Side-chain swaps in an antibody Fv against ribosomal protein bS20

Target, small ribosomal subunit protein bS20 from Bacteroidota: MHNKYYAKTTRNAIKALRNTTDKSAAEALLPKVSSMLDKLAKVKIIHANKAANLKSGIAAYVSKLA

Starting antibody Fv: VH: QVQLVQSGAEVKKPGASVKVSCKASGYTFTRYYINWVRQATGQGLEWMGWMDPDFDDTGYAQKFQGRVTMTRNTSISTAYMELSSLRSEDTAVYYCAREMLTVSLHGDNPLDVWGQGTTVTVSS VL: QSVLTQPPSVSAAPGQKVTISCSGSSSNIGDNGVYWYQQLPGTAPKLLIYSNNKRPSGIPDRFSGSKSGTSATLGITGLQTGDEADYYCGTDEPSENGKQVFGGGTKLTVL

The predicted pose of the binder on its target:
Amino acid sequence: MHNKYYAKTTRNAIKALRNTTDKSAAEALLPKVSSMLDKLAKVKIIHANKAANLKSGIAAYVSKLA
Amino acid sequence: QVQLVQSGAEVKKPGASVKVSCKASGYTFTRYYINWVRQATGQGLEWMGWMDPDFDDTGYAQKFQGRVTMTRNTSISTAYMELSSLRSEDTAVYYCAREMLTVSLHGDNPLDVWGQGTTVTVSS
Amino acid sequence: QSVLTQPPSVSAAPGQKVTISCSGSSSNIGDNGVYWYQQLPGTAPKLLIYSNNKRPSGIPDRFSGSKSGTSATLGITGLQTGDEADYYCGTDEPSENGKQVFGGGTKLTVL
């Protein structure tokens, strides 16, 4: 039973992406973090709506980088 | 420079509590997990738990569950670890350490910045 | 007793090479990134290696890491007297609360 561990690890990945200011580097990380969020939803650690909202937020962050 | 500075040494009697502080500087405090690790004299490293300063969320090692509380004050970028019901075997150096930001499908959460350590001595 | 097993000590002469082993299990080293920490006498640990073989900025390339199966190795070449320290391996052990585990430490002596 590792739900808190996987949620923590995914939160760390989101923090890492949001700390990335180079657009090319952030674009490379985005699919990986997005996949981690999808996995949390698939195994029902978070609701699909929450995963979709978080994915939208990180995509918007990356799209706004210069 | 990125830095974690801990409170000074403590001498406590069995049954008391200790609260160690860890002040962060040189980075955005809420973006990184803080872990606590202790080390008894001549012994190895023992992980105590993590704390997310952004959400005030924690995960404790089972050994310390019920005796440890990890908190923070984000306005002064400071983390705290409180250990209650102290025993002589709790005598150790207590470290706070910042968790590196990583993106990995596998666990990859090293501790990249460490405080200087706080010696806690528990004696009667 | 440590979850990860390291030799208690190793030694070599200045300029030589040493390796330090770290043995674990599929649920920790097998599945997760391995870290190495250096602890010089009287100081806090310092991160040397993460993600099995990556060095943080400021760590010279004479420190290296590798992983095979459930075992990991720290390599140090061009030994200097300033390398005398305790060396700890670490990794994640997934649990409900997100656990980190360490080896028992290896004392390096440079003769």

The site is largely helical and rich in positive charge. In the starting design, target Lys4, Lys8, Arg11 and Lys15 meet acidic and aromatic heavy-chain residues. The third heavy-chain binding loop, CDR-H3, hydrogen bonds to target Asn12 and reaches a nonpolar patch around target Ala13, Leu29 and Val33. The light chain covers target His2 and Tyr5. Numbering is sequential along each chain, without an antibody numbering scheme.

All structures and binding changes described here are computational predictions, not experimental observations. Each mutant is made from, and compared with, the best design so far, called the template.

If heavy-chain R31W is tested, it should come out behind the template. Heavy-chain Arg31 hydrogen bonds to target Asn19, whereas tryptophan only rests against it, and light-chain Pro94 also loses its packing with target His2. A polar partner seems to suit this amide better than a large ring does.

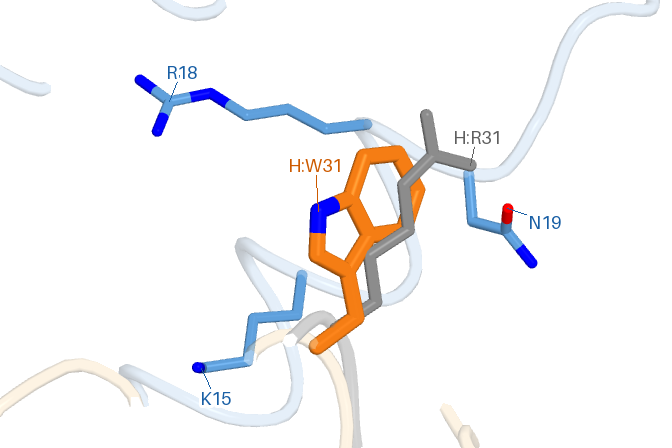
Heavy-chain R31W beside target Lys15, Arg18 and Asn19, with the old side chain gray, the new one orange and target residues blue. Only one of the repeated predictions is pictured each time, with dashes for its possible hydrogen bonds; some don't hold up in repeat predictions, and the text doesn't count them.

The mutant with heavy-chain T58D and G107M is predicted to bind far worse than the template. Before the swaps, the backbone of heavy-chain Thr58 hydrogen bonds to target Lys4, and heavy-chain Gly107 grazes target Tyr5. The mutant cannot be placed reliably on the target. Replacing glycine may restrict the loop, but either swap could be responsible.

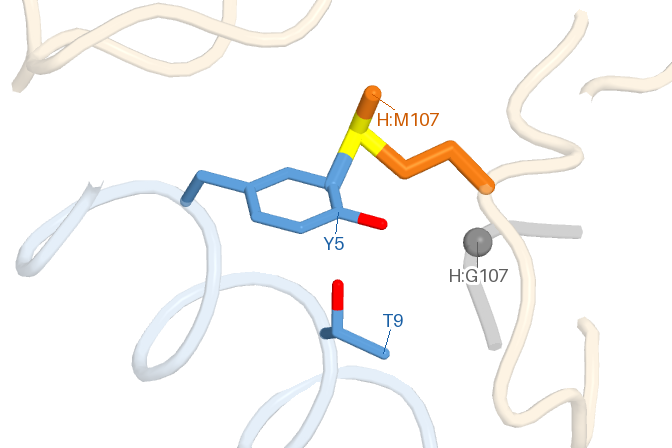
Heavy-chain G107M near target Tyr5 and Thr9.

Together, heavy-chain N109S and light-chain E96D raise the predicted affinity. The serine gives up the asparagine's hydrogen bond to target Asn12 and only brushes target Lys8. The aspartate keeps the glutamate's charge and loose association with the target's N-terminus, adding a faint contact with target Asn3. These contacts do not explain the gain. Both swaps enter the template.

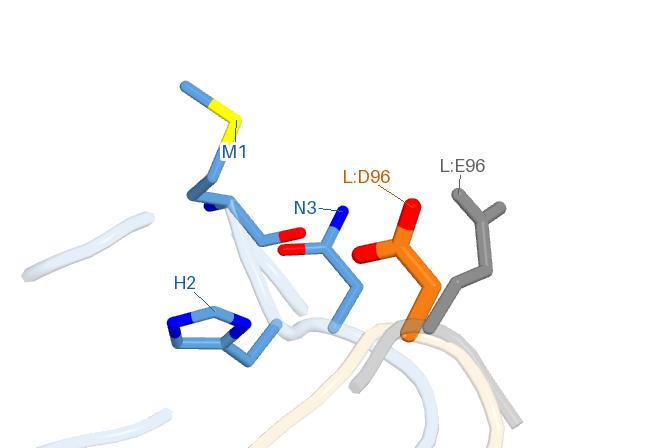
Light-chain E96D near target Met1, His2 and Asn3.

Heavy-chain D52E with M100K greatly weakens modelled binding. In the template, heavy-chain Asp52 forms salt bridges with target Arg11 and Lys15, while the backbone of heavy-chain Met100 bonds to target Asn12. No dependable structure emerges for the mutant complex. The longer acid may fit poorly between its partners, or the added lysine may be repelled by this basic surface.

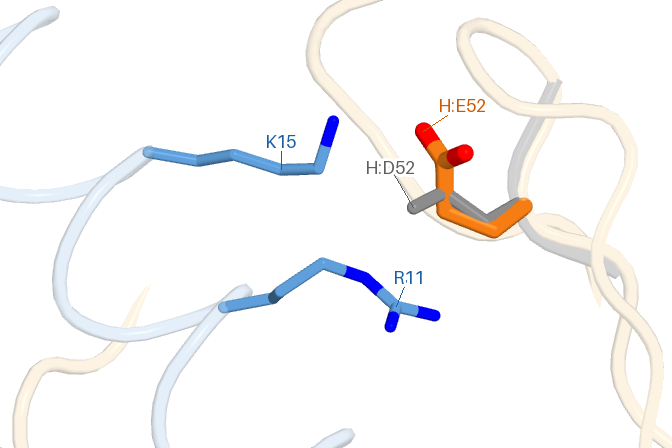
Heavy-chain D52E laid onto the template's pose, with target Arg11 and Lys15.

For heavy-chain Y33A and D52E against the template, the computed result is far worse. Heavy-chain Tyr33 lies against target Lys8 and Lys15 and hydrogen bonds to target Arg11 and the Lys8 backbone. Alanine removes both ring and hydroxyl, and the mutant's placement is uncertain. D52E is shared with the previous mutant, which casts suspicion on it without isolating its effect.

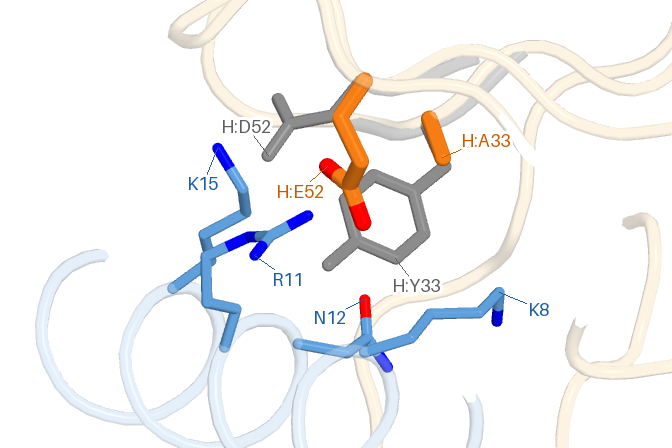
Heavy-chain Y33A and D52E laid onto the template's pose, with target Lys8, Arg11, Asn12 and Lys15.

Heavy-chain E99D with light-chain P94Q is likely a large setback. Heavy-chain Glu99 makes a salt bridge to target Lys8, and light-chain Pro94 sits against target His2 and Tyr5. The mutant's own contacts cannot be assigned with confidence. A shorter acid might fall short of the lysine, and losing proline might loosen the light-chain loop.

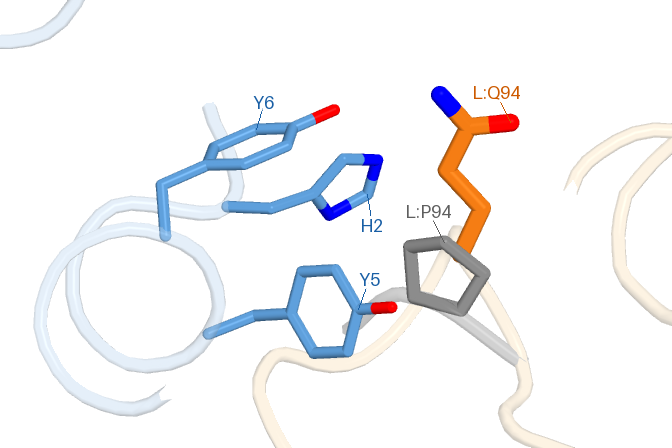
Light-chain P94Q laid onto the template's pose, with target His2, Tyr5 and Tyr6.

If tested, heavy-chain E99V with L101D should fall far behind the template. Valine loses the salt bridge to target Lys8 and merely grazes target Asn12. Where leucine packed along target Lys15, Ala16 and Asn19, aspartate keeps the Ala16 contact and hydrogen bonds to Asn19. Heavy-chain Thr102 also loses a backbone bond to target Asn12. New contacts, from heavy-chain Tyr32 to target Asn19 and light-chain Asn32 to target Tyr5, apparently cannot offset the lost charge pairing and packing.

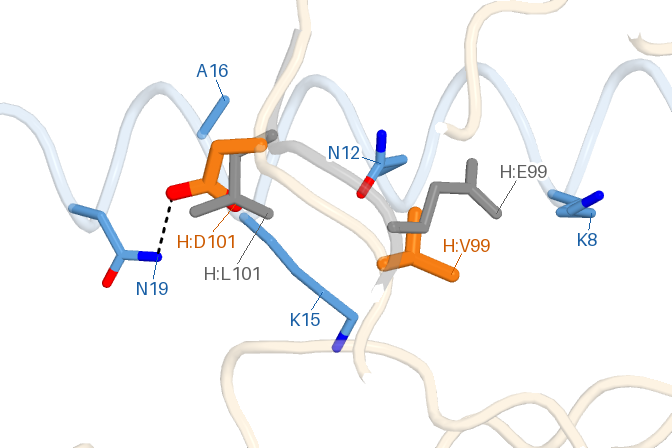
Heavy-chain L101D and E99V with target Lys8, Asn12, Lys15, Ala16 and Asn19.

Compared with the template, the mutant with heavy-chain Y33F and L105P is predicted to bind better. Phenylalanine gives up the tyrosine's hydrogen bonds but packs against target Arg11 as well as Lys8 and Lys15, suggesting that a ring along their aliphatic stems matters more than the hydroxyl. Proline retains little of the leucine's contact with target Met36, though it may stiffen CDR-H3. The contributions cannot be separated, and both swaps are carried forward.

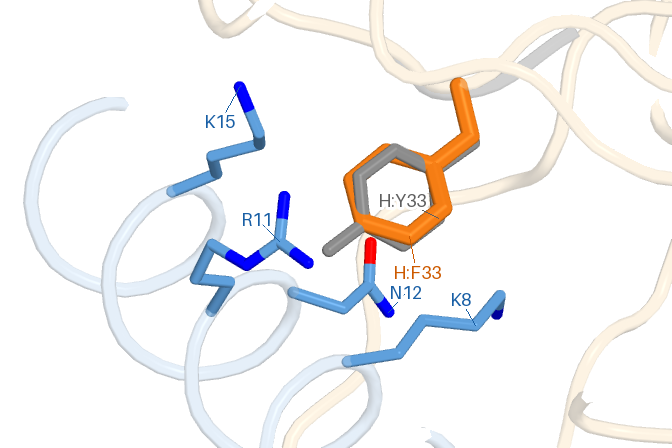
Heavy-chain Y33F among target Lys8, Arg11, Asn12 and Lys15.

Light-chain D96P lowers the predicted affinity. Like aspartate, proline only skims the target's N-terminus, and it no longer reaches target Asn3. Light-chain Ser95 gains a backbone hydrogen bond to target His2, while heavy-chain Gly107 loses one to target Tyr5. The cost may lie in this rearrangement or in removing an acid near target Lys4.

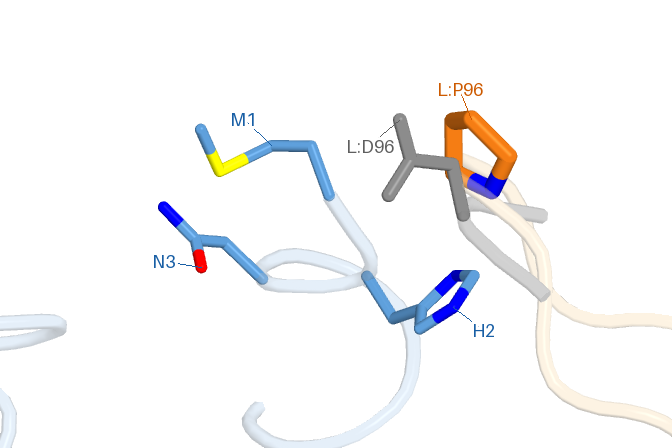
Light-chain D96P near target Met1, His2 and Asn3.

Heavy-chain F33E with light-chain G98I sharply weakens computed binding. The first swap removes the ring lying on target Lys8, Arg11 and Lys15, and the second adds a branched side chain where glycine just reaches target Tyr5. The bound arrangement is unresolved, so lost packing and crowding of the light-chain loop both remain possible causes.

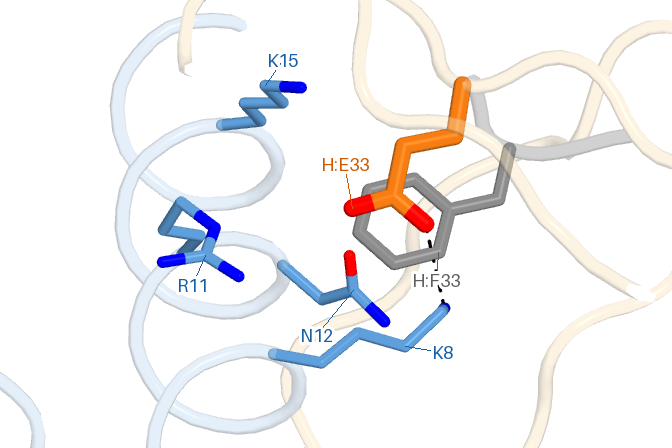
Heavy-chain F33E among target Lys8, Arg11, Asn12 and Lys15.

For heavy-chain F55N and light-chain P94H, the prediction is worse binding than the template's. Asparagine keeps only a trace of the phenylalanine's packing against target Arg11. Histidine still lies on target Tyr5 but loses the proline's contact with target His2. Packing thins at both positions, and either loss could account for the result.

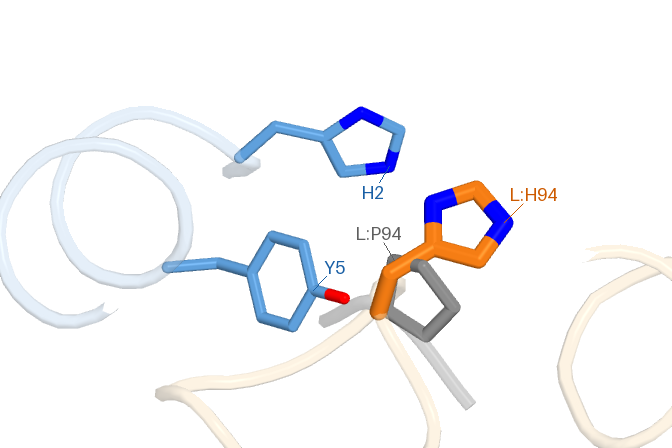
Light-chain P94H beside target His2 and Tyr5.

Heavy-chain F33N with P105A is likely a severe setback. Asparagine trades the ring's packing for hydrogen bonds to target Asn12 and Lys15, and alanine makes no lasting contact with the target. Heavy-chain Met100 and Thr102 lose their bonds to target Asn12. New bonds link heavy-chain Glu99 to target Asn12, heavy-chain Ser109 to target Lys8, and the backbones of light-chain Asp96 and target Lys4, but this altered network seems a poor substitute.

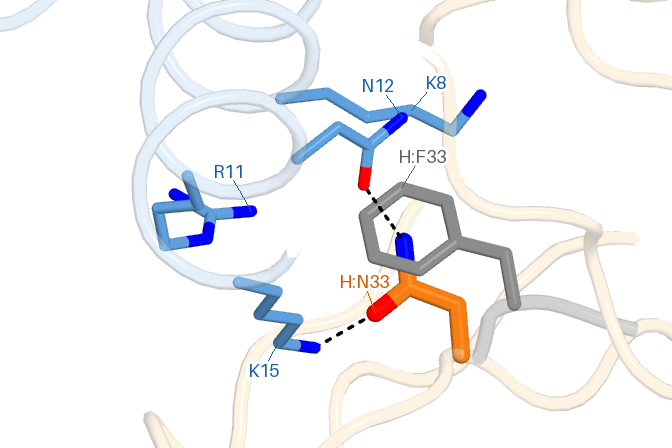
Heavy-chain F33N among target Lys8, Arg11, Asn12 and Lys15.

If heavy-chain D54E is tested, it should come out ahead of the template. Both acids form a salt bridge with target Lys15, so the type of contact does not explain the difference. The extra methylene may let the carboxylate meet the lysine with less strain. Because the swap is made alone, the predicted gain belongs to it, and it joins the template.

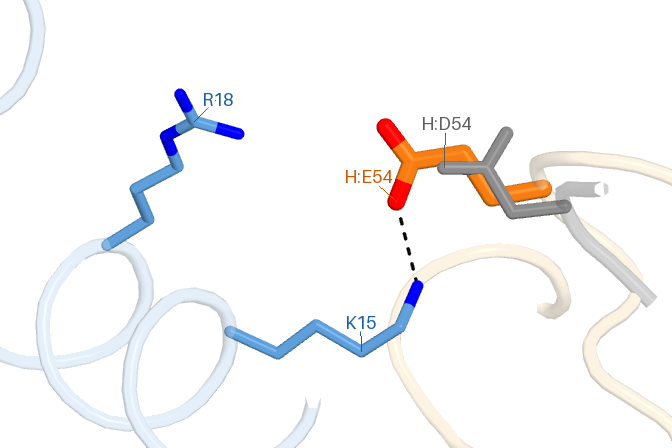
Heavy-chain D54E beside target Lys15 and Arg18.

The mutant with heavy-chain F33Q and T102L is computed to bind worse than the template. Glutamine packs against target Lys8 and bonds to its backbone, but lacks the ring's contacts with target Arg11 and Lys15. Leucine keeps the threonine's backbone bond to target Asn12 and loses the side-chain one. Heavy-chain Arg31 gains packing with target Asn19 and heavy-chain Ser109 a bond to target Lys8, apparently too little to compensate.

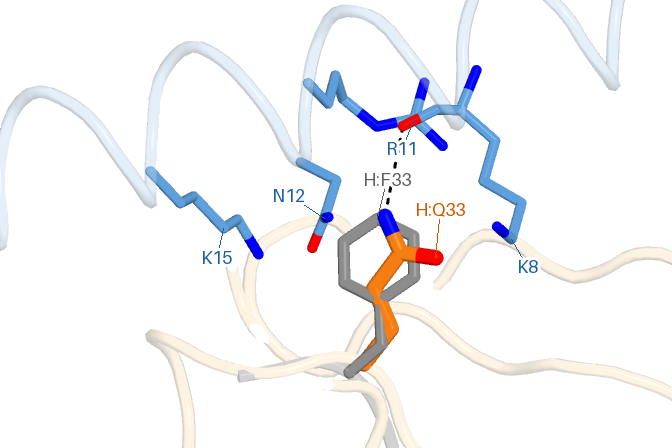
Heavy-chain F33Q among target Lys8, Arg11, Asn12 and Lys15.

Combining heavy-chain V103T with light-chain P94G lowers the expected affinity by a wide margin. Heavy-chain Val103 nestles among target Ala13, Leu29, Lys32 and Val33, where threonine would bring a hydroxyl into mostly nonpolar surroundings. Glycine removes the proline ring that meets target His2 and Tyr5. Either could be costly, but there is no reliable model of the complex to decide between them.

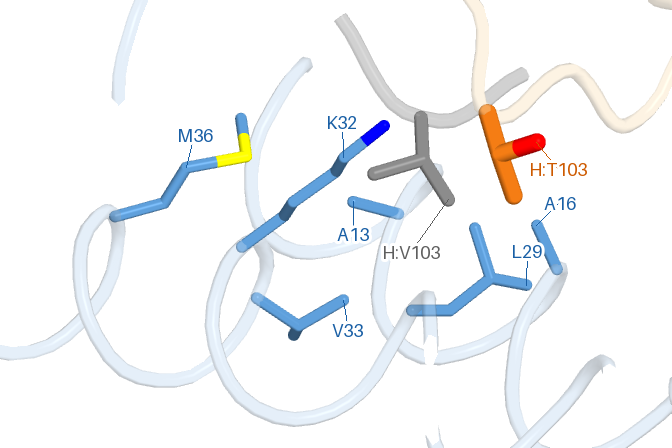
Heavy-chain V103T laid onto the template's pose, with target Ala13, Ala16, Leu29, Lys32, Val33 and Met36.

Heavy-chain F55E has essentially no effect on predicted binding. Glutamate lies against target Arg11 as phenylalanine does, and forms no salt bridge despite its charge. Since the shorter asparagine hardly reached this arginine, length may matter more here than aromaticity. The template keeps phenylalanine.

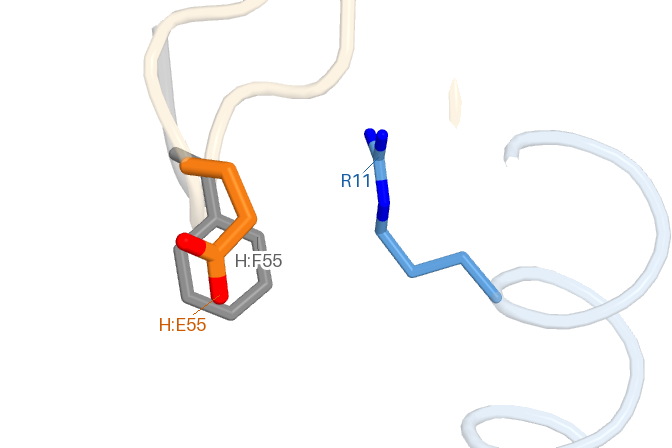
Heavy-chain F55E beside target Arg11.

For heavy-chain Y32I and F33H against the template, the computed outcome is far worse. Heavy-chain Tyr32 has only a glancing contact with target Asn19, while heavy-chain Phe33 lies on target Lys8, Arg11 and Lys15. The mutant settles into no trustworthy binding mode. Histidine's smaller, more polar ring may suit these basic residues poorly, or isoleucine may disturb the loop.

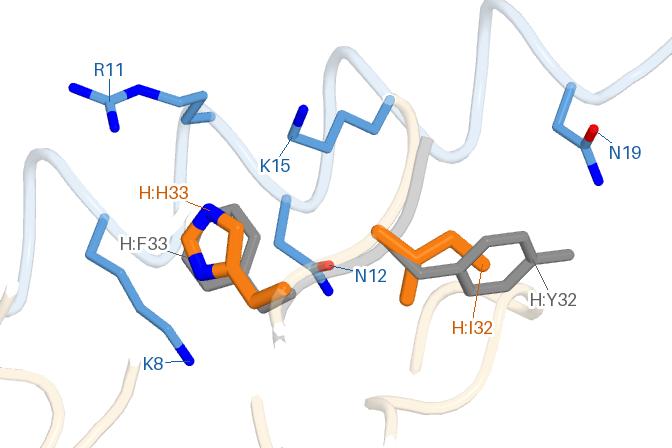
Heavy-chain F33H and Y32I laid onto the template's pose, with target Lys8, Arg11, Asn12, Lys15 and Asn19.

The best design overall carries heavy-chain Y33F, D54E, L105P and N109S with light-chain E96D. It is predicted to bind far better than the starting Fv, and its interface is modelled with confidence.

Final design: VH: QVQLVQSGAEVKKPGASVKVSCKASGYTFTRYFINWVRQATGQGLEWMGWMDPEFDDTGYAQKFQGRVTMTRNTSISTAYMELSSLRSEDTAVYYCAREMLTVSPHGDSPLDVWGQGTTVTVSS VL: QSVLTQPPSVSAAPGQKVTISCSGSSSNIGDNGVYWYQQLPGTAPKLLIYSNNKRPSGIPDRFSGSKSGTSATLGITGLQTGDEADYYCGTDEPSDNGKQVFGGGTKLTVL

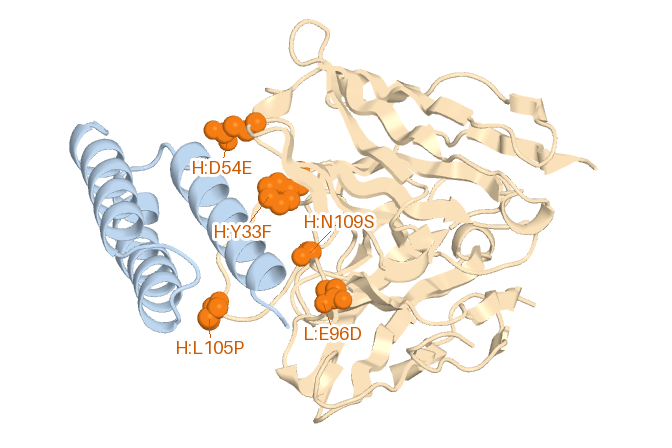
The whole final complex, with the target pale blue, the binder pale orange and side chains that differ from the start as orange spheres.

The predictions favor a binder that meets this basic helix with both charge pairing and packing. Heavy-chain Asp52, Glu54, Asp57 and Glu99 supply the salt bridges to target Lys4, Lys8, Arg11 and Lys15. Acid length appears specific to each position: glutamate is preferred at heavy-chain 54, whereas heavy-chain D52E and E99D occur only in double mutants that fare far worse. At heavy-chain 33, the favored design has phenylalanine lying along the basic side chains. Every mutant with alanine, glutamate, asparagine, glutamine or histidine there falls behind, although each also carries a second swap.

Around this core, the predictions favor nonpolar heavy-chain Leu101 and Val103 against the target's helices, hydrogen bonds from heavy-chain Thr102 and the Met100 backbone to target Asn12, and heavy-chain Arg31 as a polar partner for target Asn19. Target Tyr5 is held by light-chain Asp92 and Pro94 and the backbone of heavy-chain Gly107. Heavy-chain 55 accepts either phenylalanine or glutamate. The models argue against tryptophan at heavy-chain 31 and proline at light-chain 96 and, less directly, against replacing light-chain Pro94, adding bulk at the loop glycines near target Tyr5, or trading the central nonpolar packing for extra hydrogen bonds.